Tuning a helical minibinder against dihydrodipicolinate reductase

The binder covered a stretch of beta strands and adjoining loops on a target listed as dihydrodipicolinate reductase from Alphaproteobacteria, possibly just one domain of it. That surface combines a patch of valine, phenylalanine and proline with small hydroxyl side chains, an arginine, and loops rich in alanine, glycine and lysine.

Target sequence: MAYGAATVSLLAACLFATGPFSASAAAADPMAPKDIQATFFDGRSFTATTPSGVSFRIVFEADGTVRREPTTAKAGAKGEGTWTLGPDGFCTTWKGAKANCFTVTKAGPNAWSVMKGPELKATWTK

Starting binder, 67 residues: NKEVDDALNDLNEELFEALAIVYYLMEEFKGDKEIYRILKRMKRIIKELRREVKRIQRIHDEIERRS

Predicted complex (target, then binder):
């Protein structure tokens, strides 16, 4: 029995400007909504992993539909819903639920952080 | 209230994650009838909880629309 405990390490860099040669720590800027769409909302599947370590295969279709299913069991909790672009990112509305909106920040070569304000909600990997 | 809306969304997502975990455990314990039966009950309970969270969300939405 392997239930993965994924530890999500967020690197918080606190830098203070200390003069004319100051460098800001570059937390990656949130992706523009059109870039999120172009990268992820093309009907190809990718993995979304929650901070608790639960992984889903997720598919965003260009027609505004989205679905997810766990990668940890053959049969499982499946989700279906819709997506829209928002001013700062994207929103999903799972069937029977309210819209929930997020930003996306690149976290590595094949990793992106899905954020709700300062809170990490998922890591997307391709 | 945005904080309440966020909390209800988070609760619904946590229950969905719990449901995914229970399905995973059902696969792991397929050969143990006693444990499998308990897990099936847990699955039904989690599904009931998710329905109640969604009911709260609908009621809360109705209250917000009237204000």
């Amino acid at each position: 029995m392997a239930y993965g405990a994924a530890t999500v390490s967020l690197l918080a860099a606190c830098l203070f400007a200390t003069g004319p040669f100051s460098a800001s720590a570059a937390a990656a800027d949130p992706m523009a909504p059109k870039d999120i769409q172009a990268t992820f909302f093309d009907g190809r599947s990718f993995t979304a992993t929650t901070p608790s370590g639960v992984s889903f295969r997720i598919v965003f279709e260009a027609d505004g539909t989205v679905r997810r299913e766990p990668t940890t069991a053959k049969a499982g909790a499946k989700g279906e819903g819709t997506w829209t672009l928002g001013p700062d990112g994207f929103c999903t509305t799972w069937k029977g639920a309210k819209a929930n909106c997020f930003t996306v920040t690149k976290a590595g070569p094949n990793a992106w952080s899905v954020m709700k304000g300062p809170e990490l909600k998922a890591t997307w990997t391709k | 209230n945005k904080e309440v809306d966020d909390a209800l969304n988070d609760l619904n997502e946590e229950l969905f994650e719990a449901l995914a975990i229970v399905y995973y455990l059902m696969e792991e314990f397929k050969g143990d009838k006693e444990i499998y039966r308990i897990l099936k009950r847990m699955k039904r309970i989690i599904k009931e909880l998710r329905r109640e969270v969604k009911r709260i969300q609908r009621i809360h939405d109705e209250i917000e629309r009237r204000s």

The binder's first helix made most of the contacts, while its second helix met the target loop from Lys95 to Lys98. All structures and binding effects described here were predicted by a model, not measured in experiments.

Round 1. The substitution D10Y, in the first helix, was predicted to bind worse, and the starting design remained the baseline. Binder Asp10 had formed a salt bridge with target Lys121, although it also sat near the like charge of target Glu119. With tyrosine there, the model could not place the binder reliably. The salt bridge was probably worth more than relief from the repulsion.

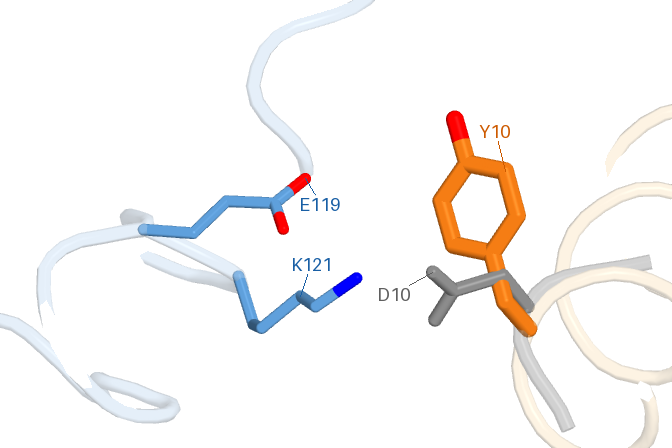
D10Y beside target Glu119 and Lys121, with the old side chain in gray, the new one in orange and target residues in blue. Each close-up shows one of several predicted models, with close polar atoms joined by dashes; the description keeps to bonds found in a majority of the models.

Round 2. Predicted affinity was higher with A20V, which became the baseline. In the first helix, Ala20 had rested against target Phe56 and Pro70, and valine kept both while also reaching Val54 and Thr72. Its extra methyl groups likely filled this largely nonpolar patch more completely. Elsewhere, binder Glu27 gained a hydrogen bond to the backbone of target Ala75, while binder Phe16 lost touch with target Lys78 and Gly79, and binder Leu19 with target Ala77.

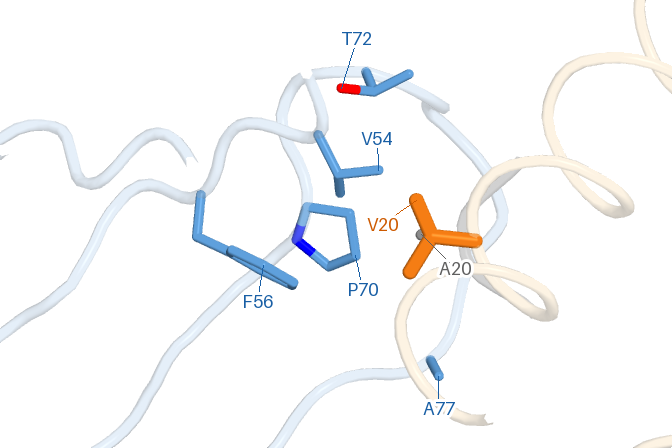
A20V with target Val54, Phe56, Pro70, Thr72 and Ala77.

Round 3. E13A made the design less likely to bind, by the model, and was dropped. Glu13, on the binder's first helix, had paired with target Arg68 in a salt bridge. Alanine, short and uncharged, made no lasting contact in its place, which plausibly explains the decline.

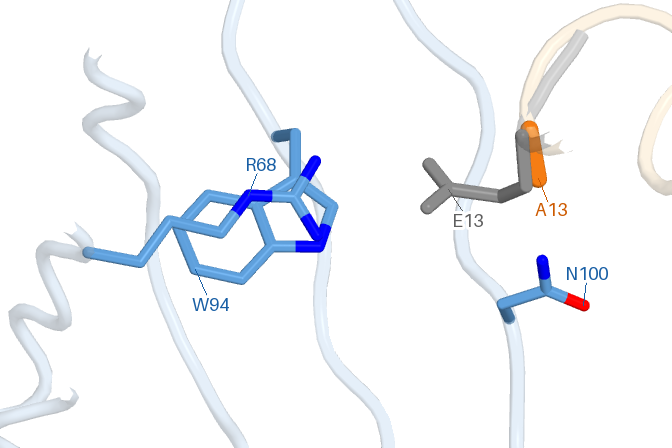
E13A near target Arg68, Trp94 and Asn100.

Round 4. K43R left predicted affinity about the same, so the baseline stood. Neither lysine nor arginine at this second-helix position engaged the target consistently. A swap that preserves charge away from the interface would be expected to matter little.

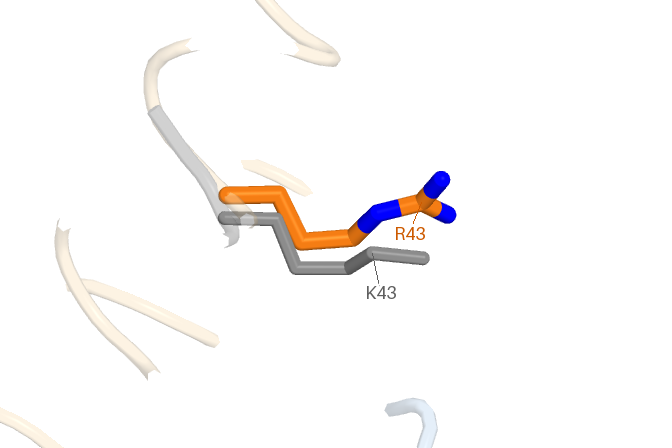
K43R on the binder, with no target residue near enough to draw.

Round 5. Together, E13F and D61E were predicted to bind far worse, and neither was kept. In the baseline, binder Glu13 had a salt bridge to target Arg68, and Asp61, on the second helix, had one to target Lys98. The variant gave no dependable bound arrangement to inspect. Exchanging a charge for a bulky ring seems more disruptive than lengthening an acid, but the two effects were not separated.

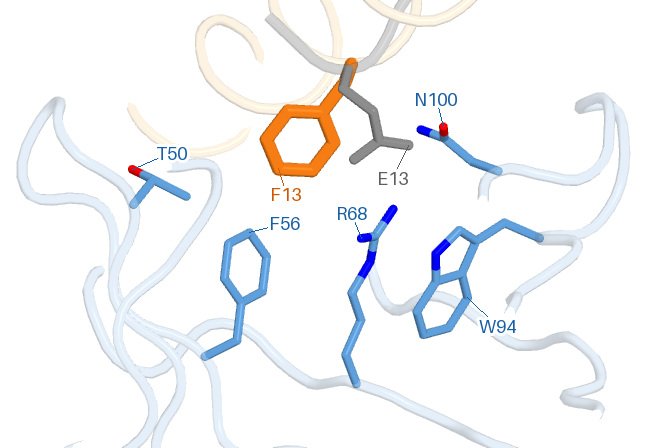
E13F among target Thr50, Phe56, Arg68, Trp94 and Asn100.

Round 6. With F16V the design was more likely to bind, by the model, and the substitution joined A20V in the baseline. The first-helix Phe16 had lain against target Phe56, Arg68 and Ala77, whereas valine touched only Phe56. Binder Asp5 gained contact with target Lys98, and binder Glu17 with target Val54. Farther along, binder Tyr24 left target Thr72, and binder Glu27 lost target Ala73 and a hydrogen bond to the Lys74 backbone. The smaller side chain may have let the helix settle differently, though the contacts alone do not explain the gain.

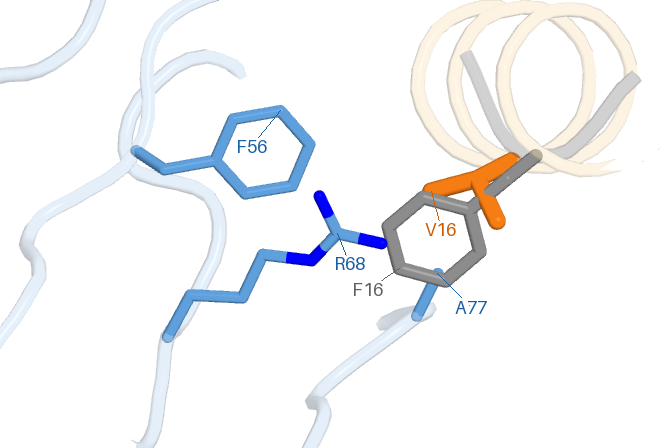
F16V with target Phe56, Arg68 and Ala77.

Round 7. E13D lowered predicted affinity and was set aside. Aspartate retained the negative charge, yet it lost the salt bridge to target Arg68 and only grazed target Asn100. It is one methylene shorter than glutamate, which suggests that this position needs reach as well as charge.

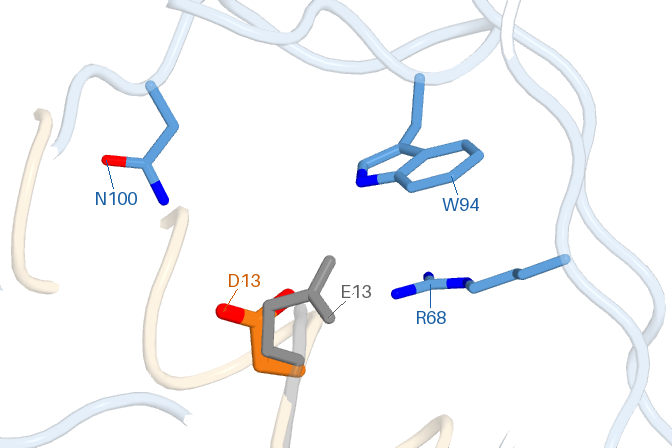
E13D alongside target Arg68, Trp94 and Asn100.

Round 8. The Y23L variant was predicted to bind about as well as the baseline, which kept its tyrosine. Toward the end of the first helix, Tyr23 had leaned on target Ala75 and Gly76, while leucine met Gly76 alone. Partial nonpolar cover of this loop was apparently enough.

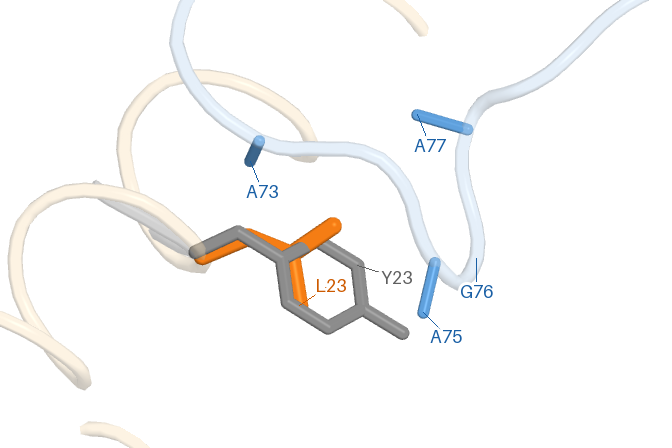
Y23L beside target Ala73, Ala75, Gly76 and Ala77.

Round 9. N12F made no appreciable difference to predicted affinity and was not carried forward. Asn12, in the first helix, had only brushed target Ala97, and phenylalanine made fuller contact with it. A loop alanine offers a large ring little surface to bury, perhaps too little to matter.

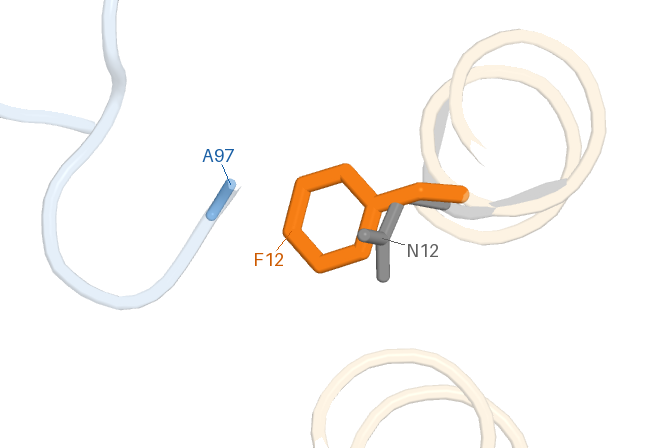
N12F next to target Ala97.

Round 10. By the model, E13V left the design far less likely to bind, and it was discarded. Valine could not replace the salt bridge from binder Glu13 to target Arg68, and no trustworthy placement of the binder emerged. Alanine and aspartate had also lost that bridge, at lower cost. Valine's branching near the backbone may have fitted poorly at this spot, but there were no reliable contacts to confirm that.

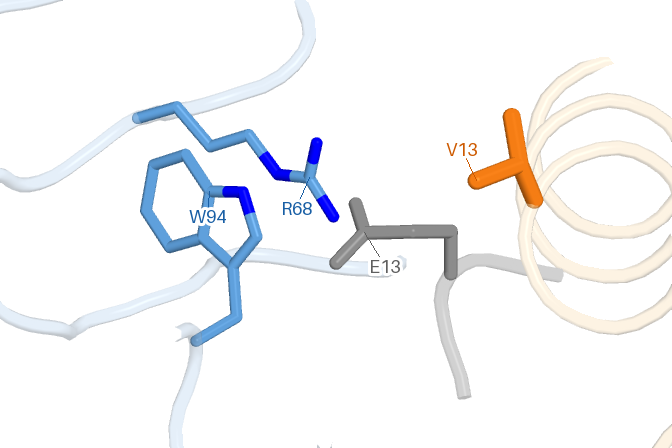
E13V with target Arg68 and Trp94.

Round 11. Predicted affinity was essentially level after K54R, so lysine stayed. Both side chains reached from the second helix to lie against target Gly96. Arginine's broader charged group found no additional partner, consistent with the unchanged result.

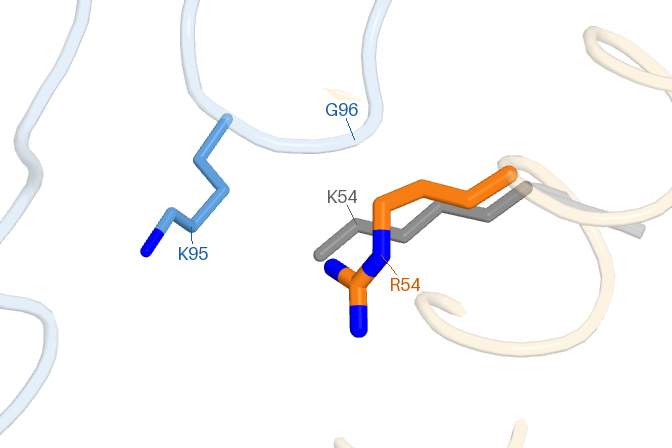
K54R near target Lys95 and Gly96.

Round 12. Combining D5S with V16E gave much lower predicted affinity, and the baseline was retained. Early in the first helix, Asp5 had made a salt bridge with target Lys98, which serine scarcely reached. Glu16 gave up valine's contact with target Phe56 for a salt bridge to Arg68 and contact with Ala77. Binder Asn9 also parted from target Asn100, and binder Lys54 from target Gly96. The new ion pair evidently did not offset the losses, although either substitution could have been mainly responsible.

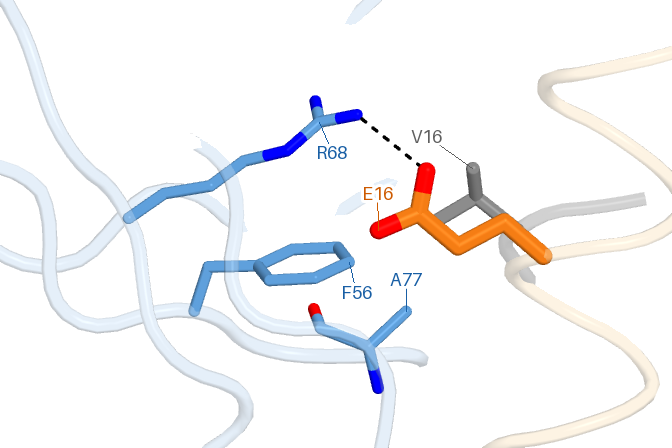
V16E among target Phe56, Arg68 and Ala77.

Round 13. Y23R was predicted to bind worse and was not adopted. Arginine covered target Ala75 and Gly76 as tyrosine had, while binder Tyr24 regained target Thr72 and binder Lys54 lost target Gly96. These shifts offer no clear explanation. Since leucine was tolerated here, one possibility is that added positive charge suited this lysine-rich surface poorly.

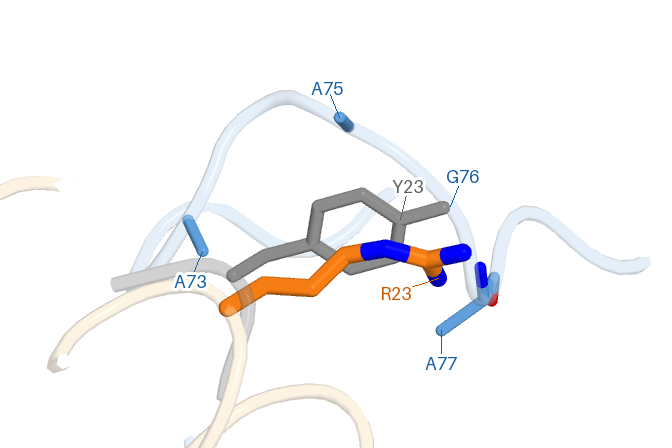
Y23R with target Ala73, Ala75, Gly76 and Ala77.

Round 14. The pair I56L and Q57T was predicted to bind better, and both entered the baseline. In the second helix, position 56 had no persistent target contact before or after. Gln57 had only skimmed target Gly96, Ala97 and Lys98, whereas threonine sat against Ala97 and Lys98. Binder Asn9 gained contact with Lys98 and a hydrogen bond to its backbone, and binder Asp10 was no longer close to target Glu119. Compact threonine may have seated the loop more snugly, but leucine, which favors helices, could also have contributed.

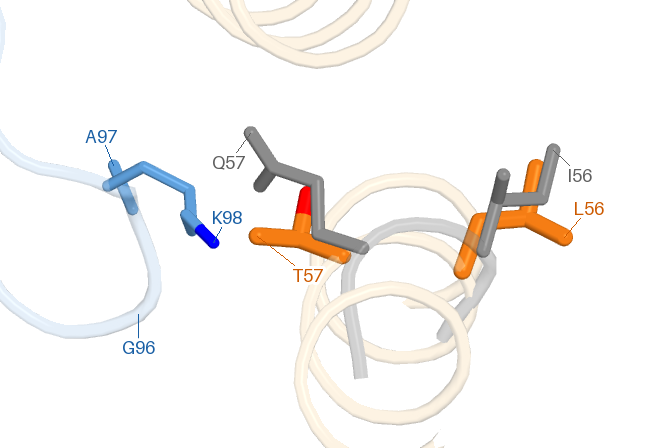
Q57T and I56L with target Gly96, Ala97 and Lys98.

Round 15. A design carrying E17N and Y23F was less likely to bind, by the model, and both were dropped. In the first helix, Glu17 had hydrogen-bonded to target Thr50 and Ser52 while lying against Thr50 and Val54. The shorter asparagine kept only the Val54 contact. Phe23 preserved tyrosine's contacts with target Ala75 and Gly76, and binder Asn9 lost its packing against target Lys98. The missing hydrogen bonds are the likelier cause, though neither substitution was tested alone.

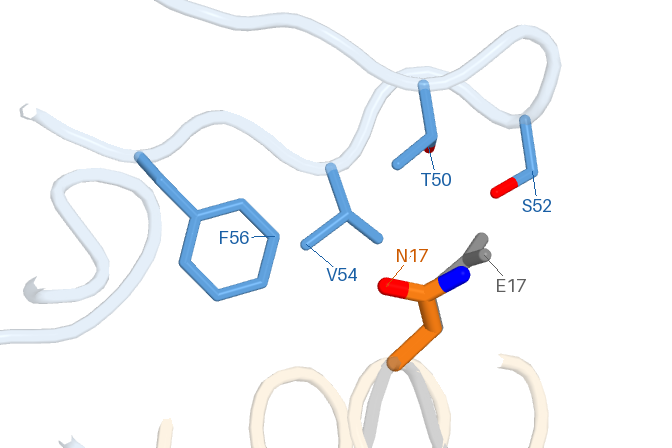
E17N beside target Thr50, Ser52, Val54 and Phe56.

Round 16. Predicted affinity fell sharply with V20Y and T57Y, leaving the baseline unchanged. Binder Tyr20 still touched target Val54 and Pro70 and formed a hydrogen bond to Thr72, but it lost valine's contact with Phe56. Binder Tyr57 met target Ala97 and Lys98 just as threonine had. Tyrosine was probably too large for the patch where valine had improved on alanine, although bulk at position 57 may also have hurt.

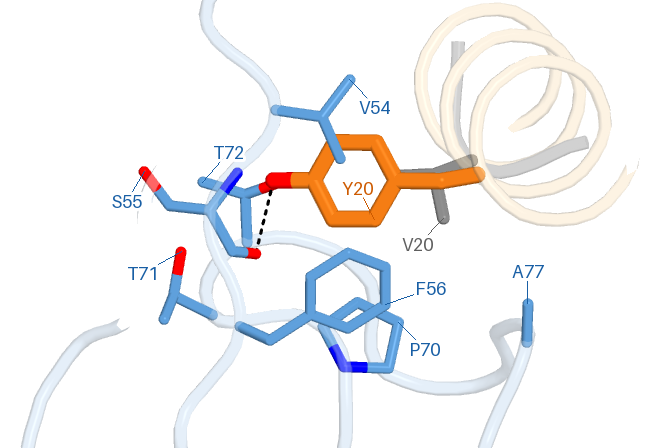
V20Y among target residues including Val54, Phe56, Pro70 and Thr72.

The best design overall came from round 14 and carried F16V, A20V, I56L and Q57T. It was predicted to bind far better than the start, with a confidently modelled interface.

Final binder: NKEVDDALNDLNEELVEALVIVYYLMEEFKGDKEIYRILKRMKRIIKELRREVKRLTRIHDEIERRS

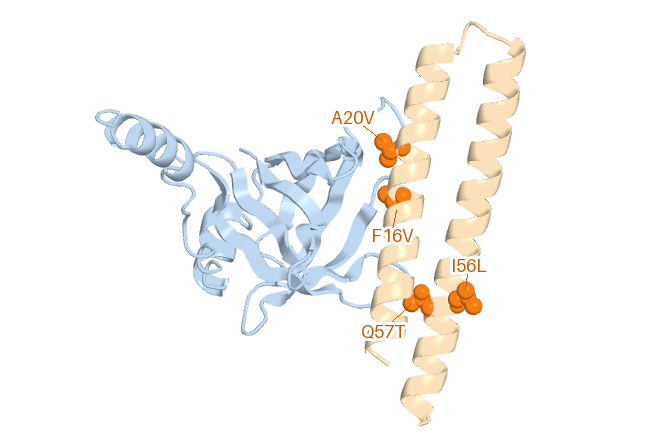
The whole final complex, with the target in pale blue, the binder in pale orange and side chains that differ from the start as orange spheres.

For this target, the predictions favored a compact nonpolar center flanked by acids. Valines at binder positions 16 and 20 covered target Phe56, with Val20 extending to Val54, Pro70 and Thr72. Position 13 called for glutamate to reach target Arg68, since every replacement fared worse. The predictions also favored keeping binder Asp10 opposite target Lys121 and, on evidence from paired changes, binder Glu17 opposite Thr50 and Ser52 and binder Asp5 opposite Lys98. Binder Thr57, introduced with Leu56, suited the target's Ala97 and Lys98, while position 23 accepted tyrosine or leucine. The changes to avoid were shortening or neutralizing those acids and placing arginine at 23, along with, less certainly, glutamate at 16 and tyrosine at 20 or 57.